# Nanobody substitutions at the FliT interface

The target is the flagellar protein FliT: MIDKLIRQIYEITVKMKDALQEEKYEIFEKLLNDRNVLMIQVDSIKEEQQHFEYSTFAKRLLKDMIDLDHLMAPILNDNILKAQNNLNQIKKIHLVTQKYQPYFKQTNGAFVDSKK

The starting binder is a nanobody, numbered sequentially along its chain: DVQLVESGGGLVQAGGSLRLSCAASGFEIDDYIMYWGRQAPGKGREWVSGITRGYSHTAYASSVKGRFTISRDNAKNTLYLQMNNLKPEDTALYYCAKNTEDSLNYTDDEGELYWGQGTQVTVSS

All structures and binding outcomes here are computed predictions, and none comes from an experiment.

## CDR1 and CDR3

Q: What do Y35N in CDR1 and N99F and Y106H in CDR3 do to the starting binder?

A: Together they are predicted to be damaging, so the starting design stays. Binder F99 rests against target H70, but N35 makes no lasting contact, and H106 loses the tyrosine's packing on target H94 and T97. The binder also shifts, and its L104 leaves target F104 and K105.

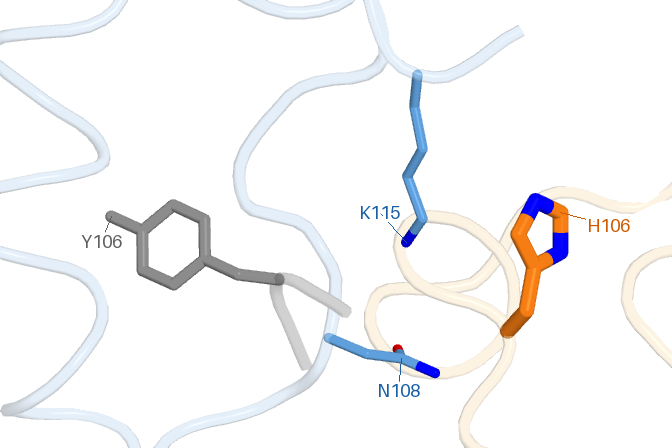
Y106H near target N108 and K115, with the old binder laid onto the new pose, the old side chain gray, the new one orange and target residues blue. These views use one predicted model apiece and draw its polar contacts as dashes; a bond that most other predictions lack is treated as absent in the text.

Q: What happens with I33L alone, in CDR1?

A: It is expected to enhance affinity, giving the best design so far. Leucine keeps isoleucine's contacts with target D67 and H70 and adds L71, so branching farther from the backbone may fit this surface better. As the pose shifts, binder D108 replaces L104 against target K105, and binder E46 no longer lies near the like charge of target D78.

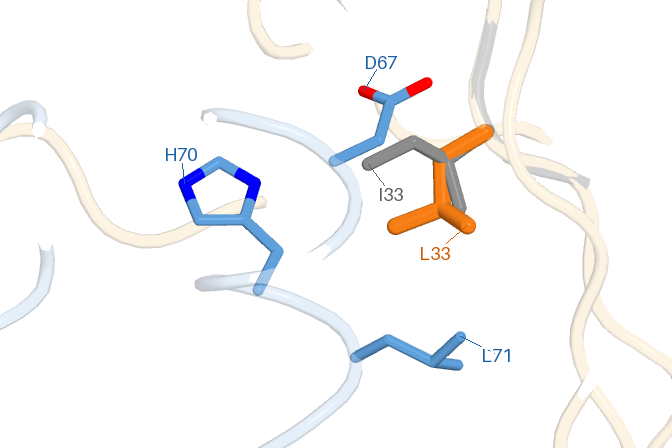
I33L with target D67, H70 and L71, the old binder overlaid on the new pose.

## CDR2 and the other loops

Q: With L33 in place, how do G50K and Y55F in CDR2 fare alongside G111N in CDR3?

A: They come out far behind in the prediction and are dropped. No reliable pose emerges, so the new contacts are unknown. Binder G50 lies close to target L71, where a long, charged lysine may not fit, but the substitutions cannot be judged separately.

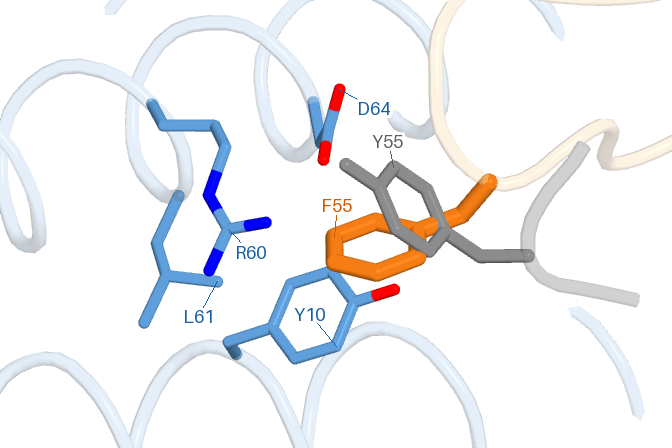
Y55F with target Y10, R60, L61 and D64.

Q: What about G50Y in CDR2, with N105D and D108E in CDR3?

A: This set is expected to reduce affinity greatly and is discarded. Again the binder cannot be placed with confidence. Both designs that enlarge G50 behave this way, which suggests crowding, although this one also alters binder D108, the salt-bridge partner of target K105.

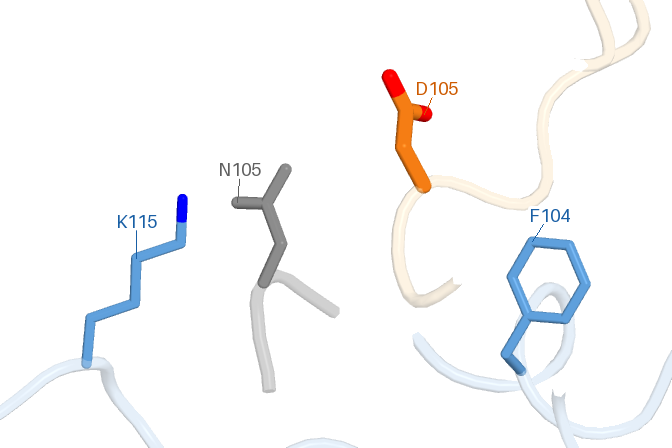
N105D with target F104 and K115, the variant laid onto the earlier pose.

Q: How does Y55N in CDR2 fare with E110Q in CDR3?

A: The pair is predicted to be tolerated, without gain, and is not kept. Binder Y55 lies against target Y10, L61 and D64, whereas N55 hydrogen-bonds to Y10 and D64, perhaps making up for the lost ring. Binder Q110 only grazes target H70 and K105.

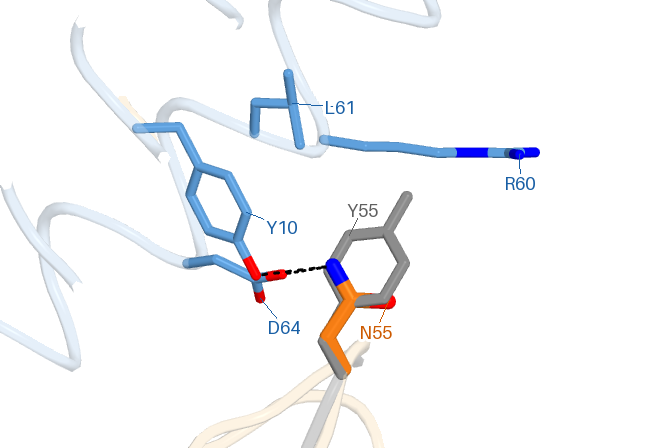
Y55N with target Y10, R60, L61 and D64.

Q: What follows from Y55F and H57N in CDR2, plus Y106G in CDR3?

A: They are predicted to be advantageous, and all three join L33 in the best design so far. Binder F55 keeps the tyrosine's partners and adds target R60. Binder N57 gives up target V14, retains Y10 and L68, and gains a hydrogen bond to D64, as suits an amide that can both donate and accept. Binder Y106 only skims the target in this pose, so its removal probably costs little.

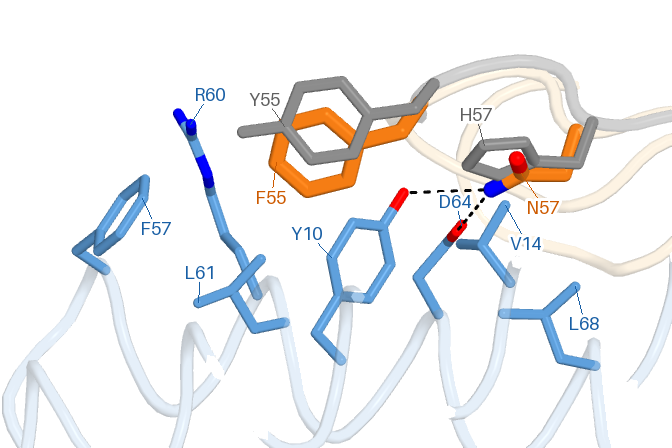
H57N and Y55F with target Y10, V14, R60, L61, D64 and L68.

Q: What is the effect of Y35T in CDR1, R53S in CDR2 and E101D in CDR3?

A: The design falls behind in the prediction and is set aside. Binder S53 hydrogen-bonds to target K63 and D67, but lacks arginine's packing and its salt bridge to D67. Binder T35 loses target L71, D101 has no stable contact, and the pose moves. Either the lost charge pair or the lost packing could be responsible.

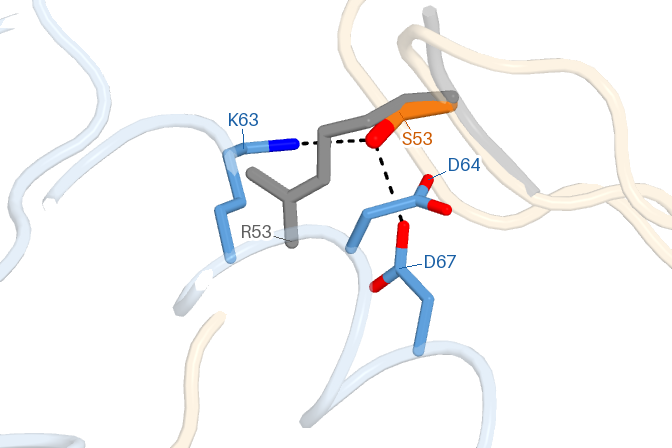
R53S with target K63, D64 and D67, the old binder overlaid on the new pose.

Q: What if CDR2 takes R53G and the reversal N57H?

A: Affinity is expected to drop, so R53 and N57 stay. Binder G53 keeps only a backbone hydrogen bond to target D67, while H57 regains target V14 but loses the bond to D64. In the shifted pose, binder Y35, S62 and L104 also lose packing contacts.

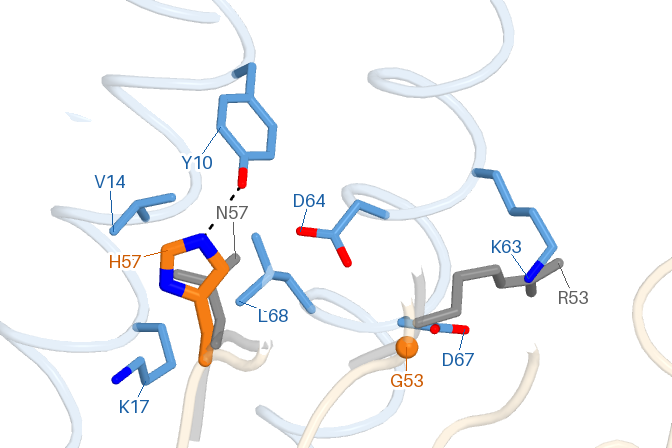
N57H and R53G with target Y10, V14, K63, D64, D67 and L68.

## CDR3 and the CDR2 tip

Q: How does CDR3 respond to S103D, T107R and E110R?

A: The prediction is essentially unchanged, and none is carried forward. Binder D103 brushes target I66 as the serine does, and neither arginine finds a steady partner. These charges probably lie too far from the interface to matter much.

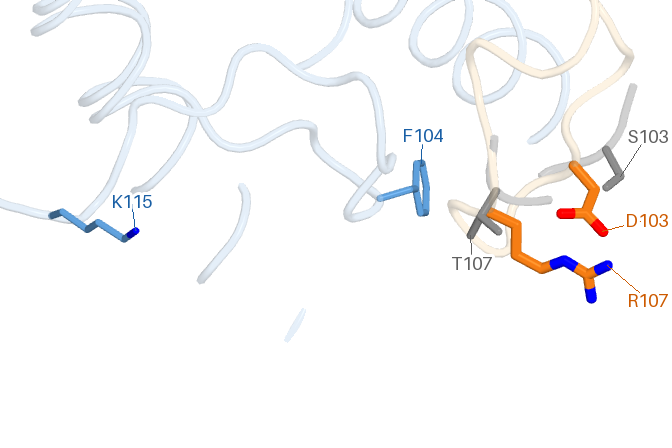
S103D and T107R with target F104 and K115.

Q: What do F55D in CDR2 and D102K and N105F in CDR3 bring?

A: They are predicted to be damaging and are left out. Binder D55 hydrogen-bonds to target Y10, but loses the ring's packing on R60, L61 and D64 and puts a negative charge beside D64. Binder T52 and N57 both lose their hydrogen bonds to that aspartate, so repulsion is a plausible cause. Binder K102 makes no steady contact, and position 105 trades target K115 for V112.

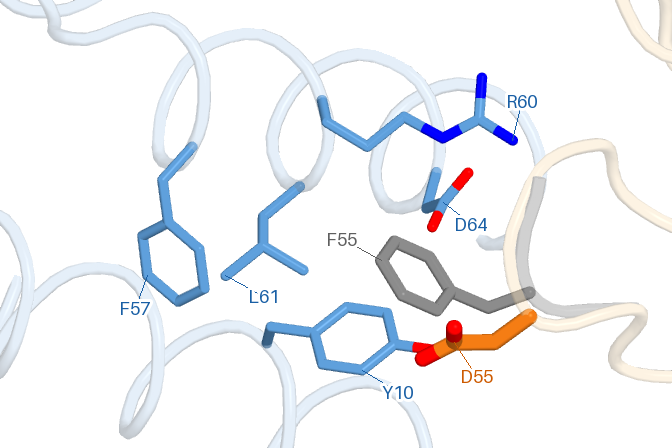
F55D with target Y10, F57, R60, L61 and D64.

Q: What does E101G in CDR3 do by itself?

A: It comes out level in the prediction, and E101 stays. The glutamate only grazes target I66 and H70, and losing those contacts appears to cost little.

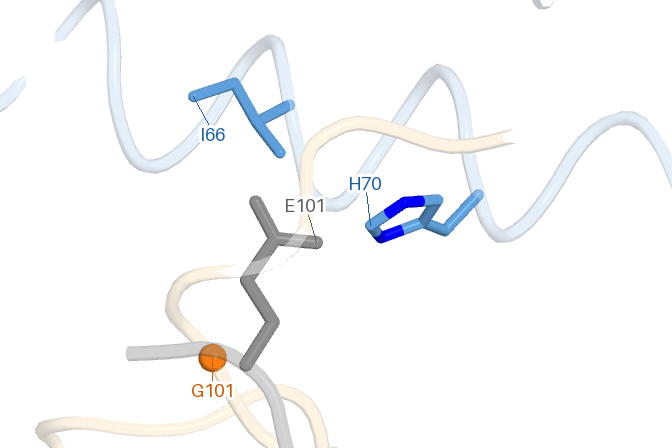
E101G with target I66 and H70.

Q: How do I29L in CDR1 and G54Y in CDR2 fare?

A: They come out ahead in the prediction, and both enter the best design so far. Where glycine hardly meets target D64, binder Y54 lies against target R60 and K63, whose long side chains offer a ring some nonpolar surface. Binder Y54 and R53 also gain backbone hydrogen bonds to D64. Position 29 has no steady contact before or after, so Y54 is the likelier contributor, though it is not tested alone.

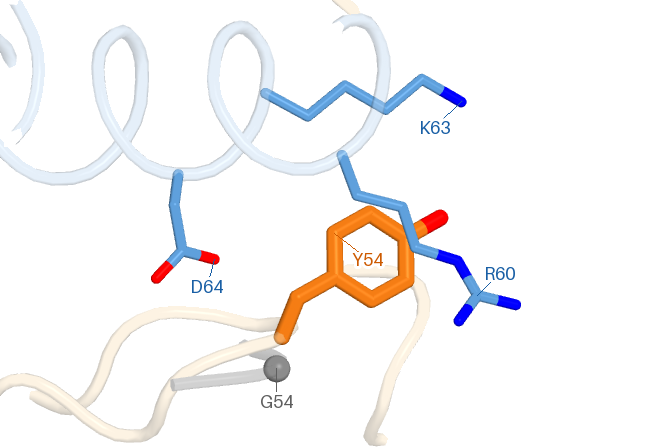
G54Y with target R60, K63 and D64.

Q: What comes of N99L in CDR3?

A: It is predicted to be neutral and is not adopted. Leucine settles against target H70, which asparagine only brushes, and the pose shifts. The contacts do not explain why the added packing brings no benefit.

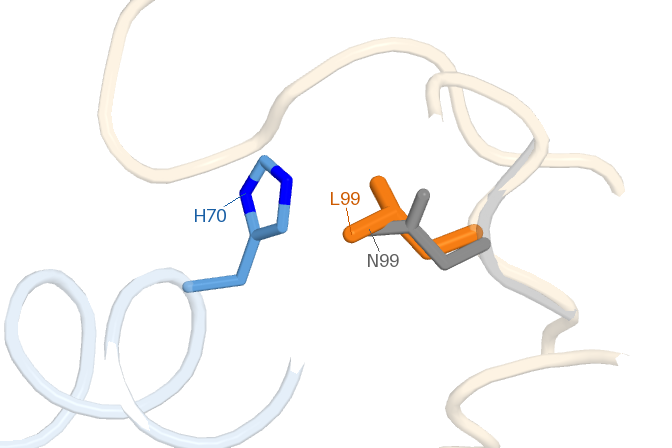
N99L with target H70.

Q: What about R53N in CDR2 with D109W in CDR3?

A: The pair is expected to reduce affinity and is dropped. Binder N53 hydrogen-bonds to target D67 and keeps the backbone bonds, but loses the salt bridge and the packing on K63 and D67. Binder W109 reaches target P74, while Y35 leaves L71 as the pose moves. Every design replacing R53 falls behind, which points to the arginine, although each carries other substitutions and also loses the Y35 contact.

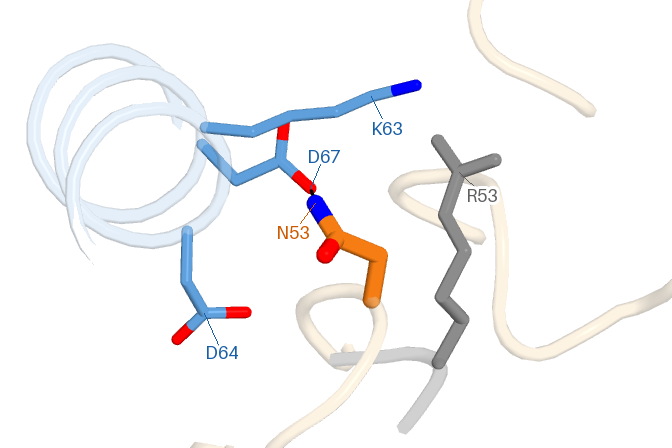
R53N with target K63, D64 and D67.

## The loops along the target helix

Q: What is the effect of L104V in CDR3?

A: The prediction treats it as tolerated, and L104 remains. Leucine lies against target K63, I66 and F111, and the shorter valine against L62 and K63. One set of nonpolar contacts seems to serve about as well as the other.

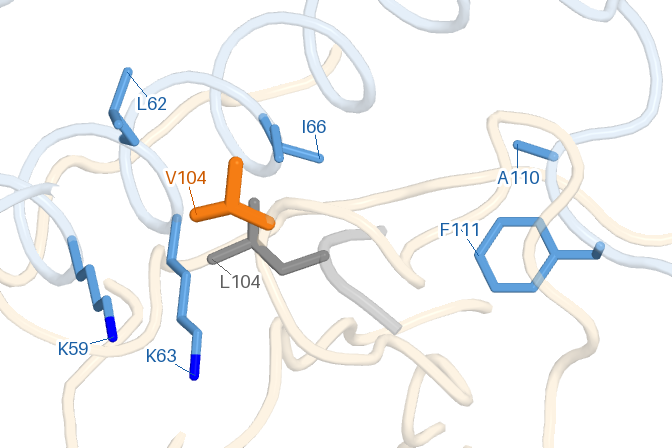
L104V with target L62, K63, I66 and F111.

Q: How does Y32H in CDR1 fare?

A: Predicted affinity hardly moves, so Y32 stays. Either ring makes only glancing contact with target D67. Binder A59 loses its packing on target L71, at no evident cost.

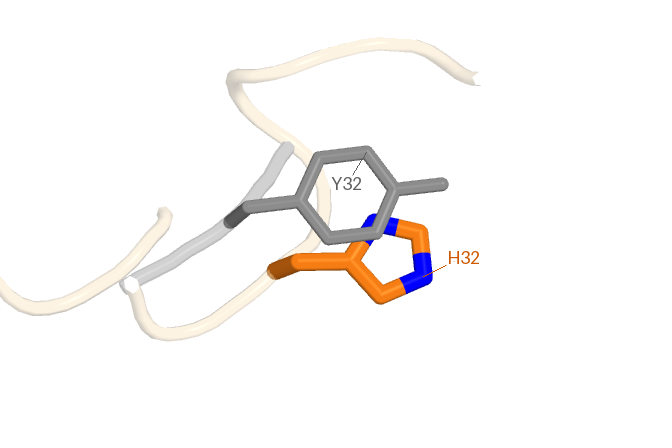
Y32H, with no target residue near enough to be drawn.

Q: What happens when CDR1 takes the reversal L33I along with Y35F?

A: The combination is predicted to be damaging and is not kept. Binder I33 contacts target D67 and L71 but loses H70, while F35 meets L71 as tyrosine does. With the pose shifted, binder R53 loses its packing on target K63, and binder S62 loses a hydrogen bond to target D78. Given the earlier result for I33L alone, isoleucine is the likelier cause.

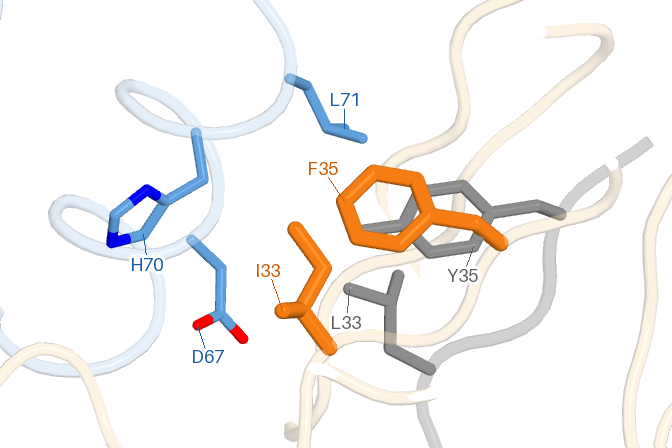
L33I and Y35F with target D67, H70 and L71.

## The whole interface

The best design overall carries I29L, I33L, G54Y, Y55F, H57N and Y106G. It comes out far ahead of the start in the prediction, with a confidently modelled interface.

Its sequence is: DVQLVESGGGLVQAGGSLRLSCAASGFELDDYLMYWGRQAPGKGREWVSGITRYFSNTAYASSVKGRFTISRDNAKNTLYLQMNNLKPEDTALYYCAKNTEDSLNGTDDEGELYWGQGTQVTVSS

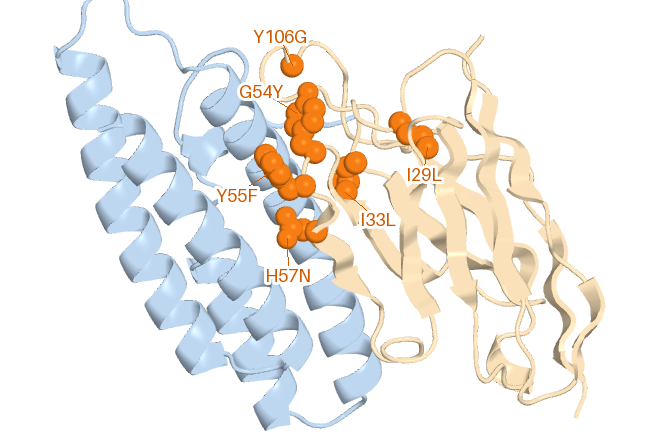
The final complex, with the target pale blue, the binder pale orange and side chains that differ from the start as orange spheres.

The predictions favor a binder whose CDR2 covers the target helix from R60 to L68. That means arginine at binder position 53 to pair with target D67, tyrosine at 54 against target R60 and K63, and asparagine at 57 to bridge target Y10 and D64. Binder position 55 suits an uncharged residue: phenylalanine packs broadly, and asparagine appears able to stand in for tyrosine. These preferences are inferred from combined substitutions.

The clearest single preference is leucine over isoleucine at binder position 33, spanning target D67, H70 and L71. A ring at binder position 35 also meets L71. Binder W47, T52, T58, A59, Y60 and S62 add packing and hydrogen bonds, though no design varies them, and much of CDR3 accepts change with little effect.

The predictions argue against large side chains at binder position 50, a negative charge at 55 beside target D64, small polar residues at 35, and giving up the arginine at 53.